The binder covered a largely nonpolar patch of helices and loops, edged by acidic side chains, on a carrier domain-containing protein from Caulobacteraceae.

Target sequence: MIAEQRRAACDPRIDGIVQGLLAKRGRPAVTDLDQDLNEAGLTSVDMVNLMLAVEGEFDIEIPAALMKPEHFRTLRAIEALVAKVTAA

Starting sequence of the 89-residue minibinder: NSEEEEEEELEEFKEEFEEIVSKIDKIKEKIDPNDPDNEDKVLLIEELEPKLEEEFIELVKDPGPDSIPVARRFLRALEIILRFLESNQ

Co-folded model of the target and the binder:
């Protein structure tokens, strides 16, 4: 049975980081993988913390060429970036 | 001899810090704070970047057992800010 949860294609670690930042801002959880996180209430400050948390959680170093806000704009983008860096 | 390796690594971080902060300062001079397209960049410059500089300086001034990974994280945050500030919106 499919419970009340959305189809969670997103890694729970990424989801947890993002939902934690949203909660600190008093914002509702994001369930749409394509929701713009800035429009959902995350600031540029949160985006920097998000990038750091992702690097720490996955023990990766994101290349400077990929260190851009657009790669962290949605849950889908973050998961794709992590998959790309970890596959390399 | 890990204490000597840590001191050398911190010196390398200080050099990177100076380079990154210099680039950030040059970008700060070019950002129009009244342009609404710069709201996100202004937030970083005013609220986050100065705190990270201060924390990095304090950490390298009085290093402790966990200073290397913490200093690396502050420096990394500053690098991320630099890349964000360099991006066109």
């Amino acid at each position: 049975m499919i419970a009340e949860q959305r189809r969670a294609a997103c890694d729970p670690r990424i989801d947890g980081i993002v939902q934690g930042l949203l909660a600190k801002r008093g914002r509702p959880a994001v369930t749409d993988l394509d929701q713009d996180l800035n429009e959902a209430g995350l600031t540029s400050v949160d985006m920097v913390n998000l990038m750091l948390a992702v690097e720490g959680e996955f023990d990766i170093e994101i290349p400077a060429a990929l260190m851009k806000p657009e790669h962290f704009r949605t849950l889908r983008a973050i998961e794709a970036l992590v998959a790309k860096v970890t596959a390399a | 001899n890990s204490e000597e390796e840590e001191e050398e690594e911190l010196e390398e971080f200080k050099e990177e810090f100076e380079e990154i902060v210099s680039k950030i300062d040059k970008i700060k001079e070019k950002i129009d704070p009244n342009d609404p397209d710069n709201e996100d960049k202004v937030l970083l410059i005013e609220e986050l970047e100065p705190k990270l500089e201060e924390e990095f300086i304090e950490l390298v001034k009085d290093p402790g057992p966990d200073s290397i990974p913490v200093a690396r994280r502050f420096l990394r945050a500053l690098e991320i800010i630099l890349r964000f500030l360099e991006s066109n919106q």

All structures and effects on binding were computed rather than measured.

Initially, D40, L43, L44 and L48 on binder helix 2 lay over target T43, S44, V45 and V48. On helix 3, A77, I80 and I81 covered target V48, M51, L52 and M67, while R83 and F84 reached target A64 and P69. Binder R76 formed salt bridges with target E55 and E61. Each variant was made from the best design so far, called the baseline, and only improvements were carried forward.

As a result of L43W in helix 2, predicted affinity fell sharply. The leucine had rested against target T43 and V45, whereas the tryptophan variant could not be placed reliably. The indole ring was probably too large for this site.

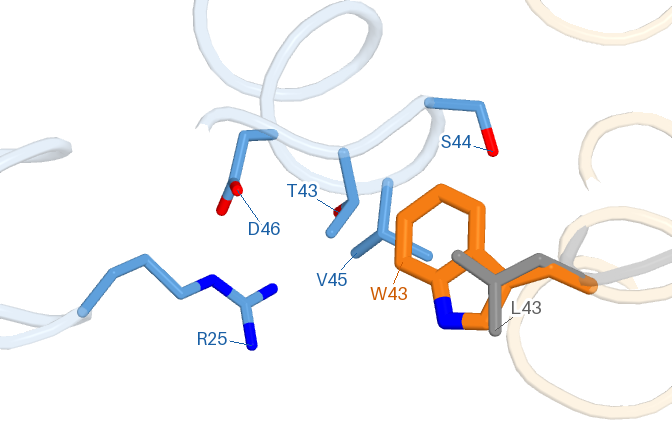
L43W is overlaid on the earlier pose near target T43, S44 and V45, with the old side chain gray, the new one orange and target residues blue. In every panel, a dashed line is a polar contact in that particular model; the description keeps to bonds found in a majority of the models.

Benchmarked against the baseline, the I81L variant ranked about equally for predicted binding. On helix 3, leucine only grazed target V48, where isoleucine had packed, but binder F84 gained contacts with target M47 and M67, perhaps compensating.

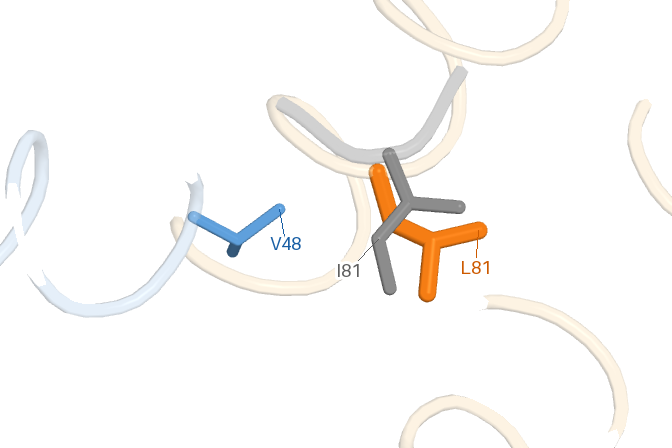
I81L is shown beside target V48.

The L44R variant was predicted to bind less strongly. Arginine kept the contact with target S44 but lost V45, and binder D40 and L43 let go of target S44 and T43, respectively. A polar side chain apparently suited the valine surface poorly.

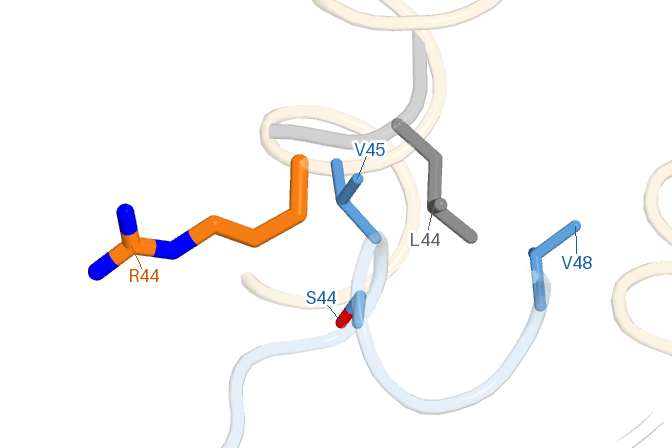
L44R is shown with target S44, V45 and V48.

Following L48H, the modelled binder bound more weakly. Histidine exchanged leucine's contacts with target V45 and V48 for a hydrogen bond to N49 and contact with L52. The binder shifted and gained salt bridges elsewhere, but these seemingly did not repay the loosened hold on target T43 and S44.

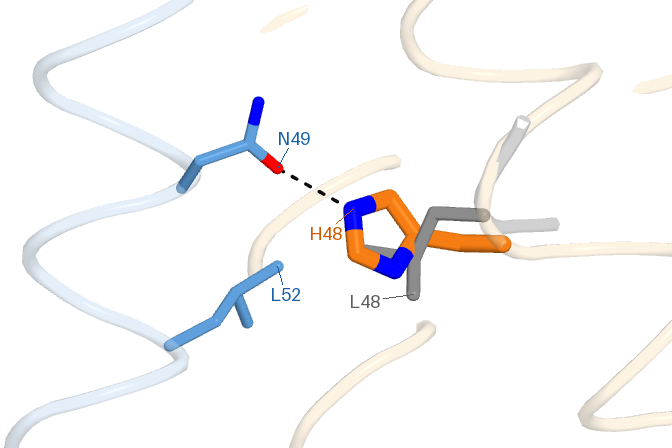
L48H is shown near target N49 and L52, with the old binder overlaid on the new pose.

I81R made for a far looser binder in the prediction. Isoleucine had sat against target V48, and with arginine no dependable arrangement emerged, plausibly because a charge was costly to bury there.

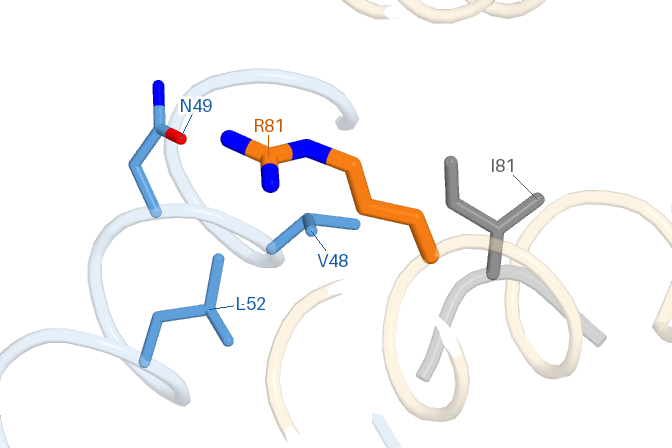
I81R is shown with target V48, N49 and L52.

As a result of L48A and R76K together, computed affinity roughly held. Alanine touched target S44 and V45 instead of V45 and V48. Lysine kept target L52 but lost both salt bridges and a hydrogen bond to the I62 backbone. The binder shifted, and its R83 paired with target E55, possibly offsetting those losses.

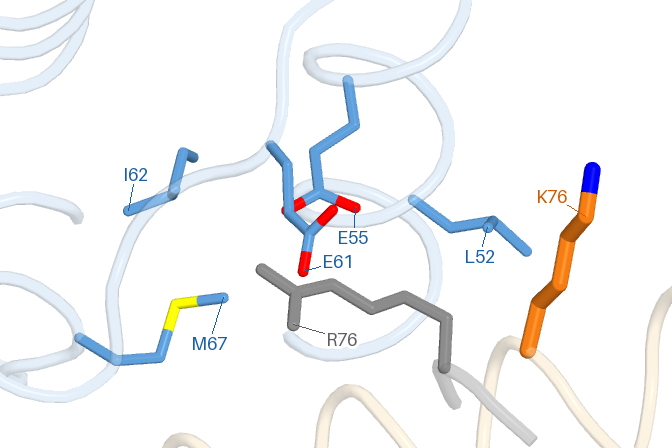
R76K is shown with target L52, E55, E61 and I62.

Against the baseline, the variant combining R76W and A77L ranked far lower for predicted binding. Both original residues had touched target L52, and the new complex could not be modelled with confidence. Lost salt bridges, crowding or both may have been responsible.

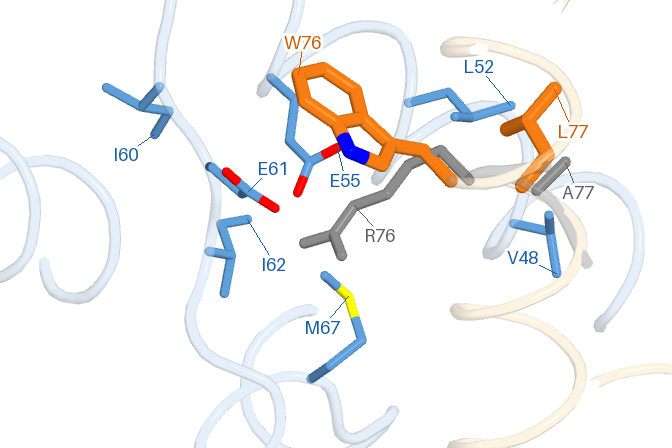
R76W and A77L are overlaid on the earlier pose near target L52, E55 and E61.

The A77G variant was expected to bind more strongly and became the baseline. Alanine had pressed on target L52, whereas glycine only brushed V48 and L52. Binder R76 moved its packing from target L52 to E61. Glycine usually destabilizes a helix, but removing the methyl group may have let this one settle better against the target.

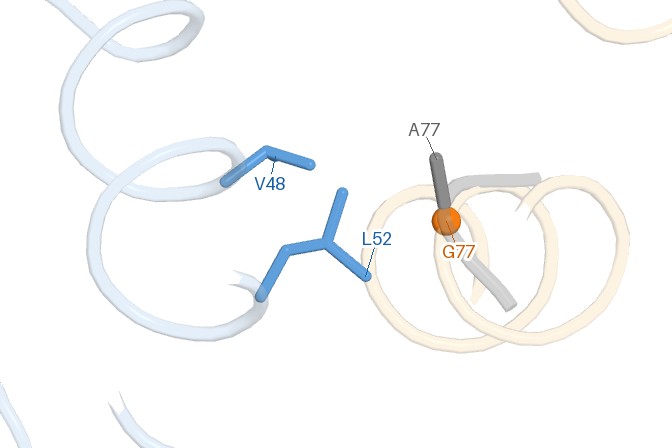
A77G is shown beside target V48 and L52.

Following I81L on this new baseline, predicted binding stayed about as strong as before. Leucine again only skimmed target V48, so rearranging the branch of this nonpolar side chain offered no evident advantage.

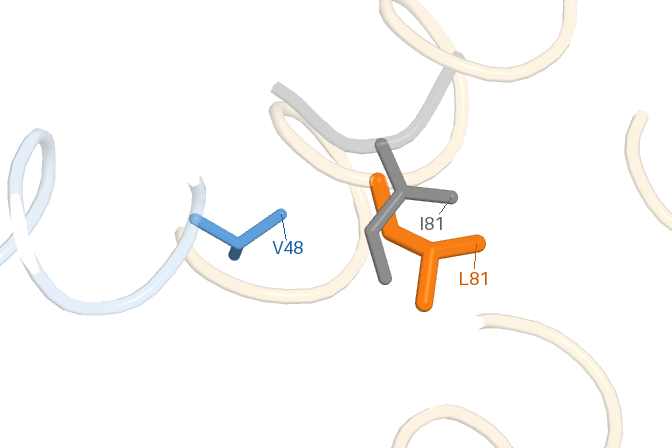
I81L is shown next to target V48.

L43A yielded a looser binder in the model. Alanine gave up leucine's packing against target T43 and V45 and scarcely reached S44 and V45. Taken with the tryptophan result, this suggested a site suited to intermediate size.

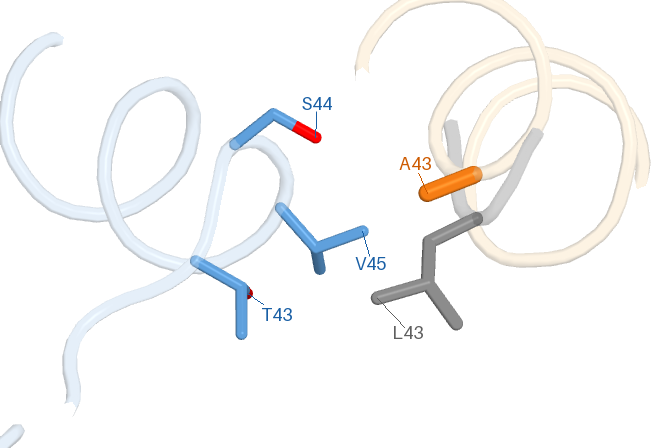
L43A is shown with target T43, S44 and V45.

As a result of G77Y, predicted affinity decreased. Tyrosine lay against target V48 and L52, which glycine had hardly touched, and hydrogen-bonded to N49, but the baseline's salt bridge from binder R72 to target E61 disappeared. Bulk here seemed to cost more than the added contacts returned.

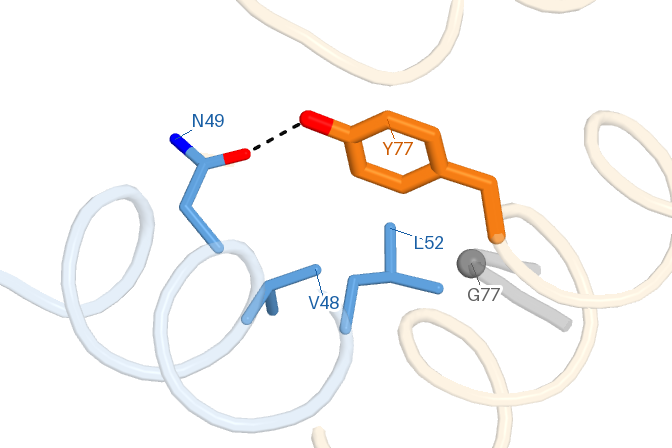
G77Y is shown with target V48, N49 and L52.

Compared with the baseline, the L44Q variant ranked far lower for computed binding. Leucine had contacted target S44, V45 and V48, and the glutamine variant found no convincing placement. As with arginine, the likely cause was polarity where the valines needed nonpolar cover.

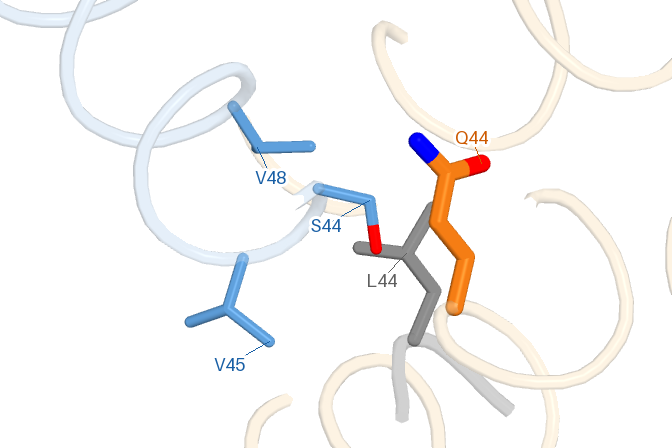
L44Q is shown with target S44, V45 and V48.

The E79H variant was predicted to bind less strongly. Neither residue at this helix 3 position touched the target consistently, so direct contacts did not explain the result. Elsewhere, binder R72 and R83 lost target E61 and M67, respectively.

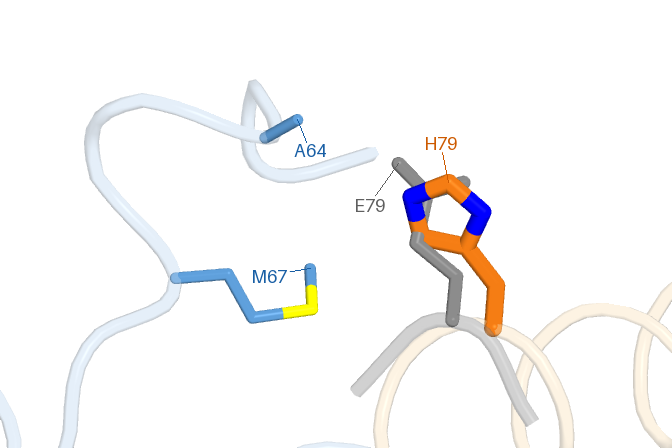
E79H is shown with target A64 and M67.

Following D40E and R72K together, modelled binding was weaker. Glutamate kept aspartate's contacts with target S44 and added hydrogen bonds there, while lysine lost arginine's salt bridge to target E61. Neither replacement was tested alone, so their effects could not be separated.

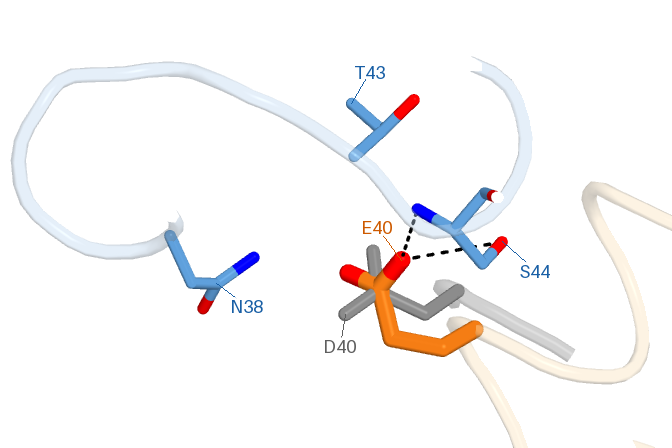
D40E is shown with target N38, T43 and S44.

R83L made the design a tighter binder by prediction and was carried forward. Like arginine, leucine lay against target A64 and M67, but its uncharged side chain probably matched that nonpolar pair better. The gain came despite loss of the salt bridge between binder R72 and target E61.

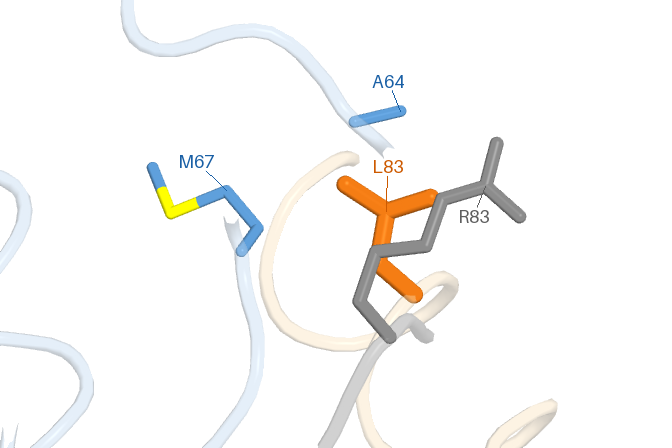
R83L is shown beside target A64 and M67.

As a result of F84L, computed affinity increased, and the replacement joined the baseline. Phenylalanine had by then been resting on target V48 and M51, whereas leucine met M51 and P69. The smaller, branched side chain may have fitted this edge more easily than the ring.

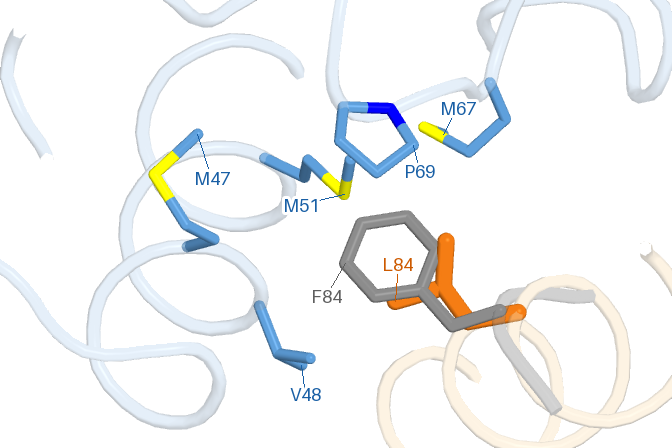
F84L is shown with target V48, M51, M67 and P69.

Benchmarked against that baseline, the variant with R73Y and S87L ranked higher for predicted binding, and both replacements were kept. On helix 3, tyrosine packed against target L52, which arginine had only grazed. In the loop beyond, leucine reached target P69, where serine had made no lasting contact. Either or both may have helped by covering more nonpolar surface.

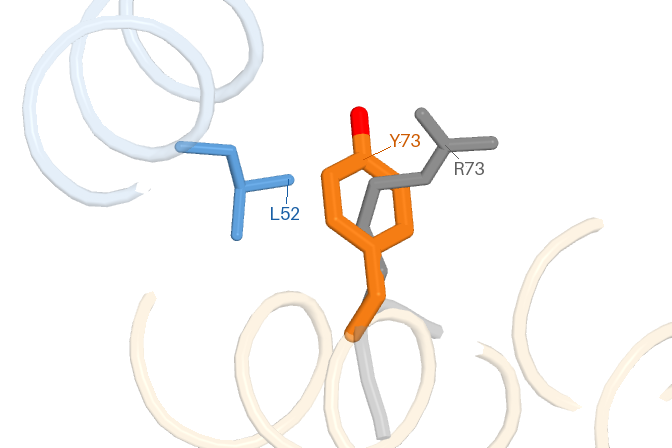
R73Y is shown beside target L52.

The L48M variant was expected to bind about as strongly as the baseline and was not kept. Methionine covered target V45 and V48 as leucine had, consistent with their similar size and nonpolar character.

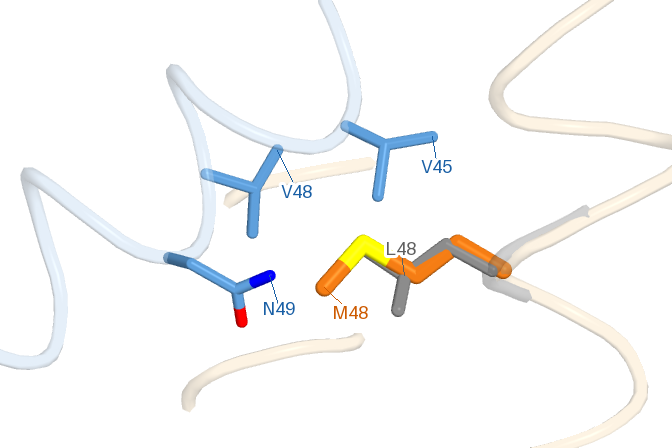
L48M is shown with target V45, V48 and N49.

The best design overall carried R73Y, A77G, R83L, F84L and S87L. Its interface was modelled with confidence, and it ranked far above the start for predicted binding.

Final sequence: NSEEEEEEELEEFKEEFEEIVSKIDKIKEKIDPNDPDNEDKVLLIEELEPKLEEEFIELVKDPGPDSIPVARYFLRGLEIILLLLELNQ

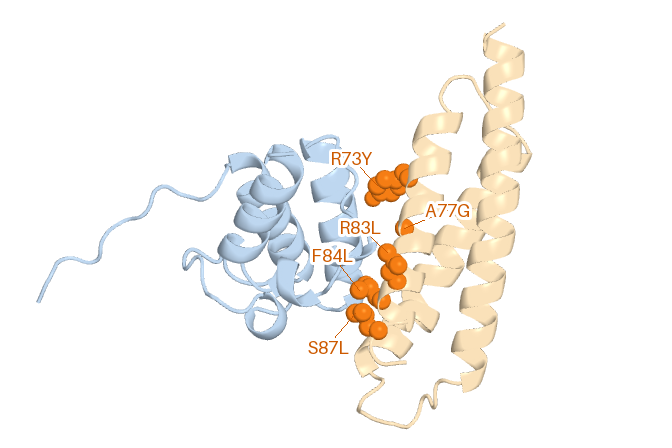
The final complex is shown with the target pale blue, the binder pale orange and the side chains that differ from the start as orange spheres.

The predictions favored nonpolar side chains of moderate size across this target. On binder helix 2, leucines at 43 and 44 covered target T43 to V45, beside a backbone hydrogen bond from binder D40, and position 48 accepted leucine or methionine. On helix 3, I80, which was never varied, occupied the center, with isoleucine or leucine at 81 and glycine preferred at 77. Leucines at 83 and 84 suited the surface around target A64, M67 and P69, and the binder pair Y73 and L87 extended the coverage. Binder R76 engaged target E55 and E61, although lysine was tolerated alongside L48A.

The predictions disfavored polar or charged replacements at binder positions 44 and 81, histidine at 48 or 79, bulk at 77, and a much larger or smaller residue at 43.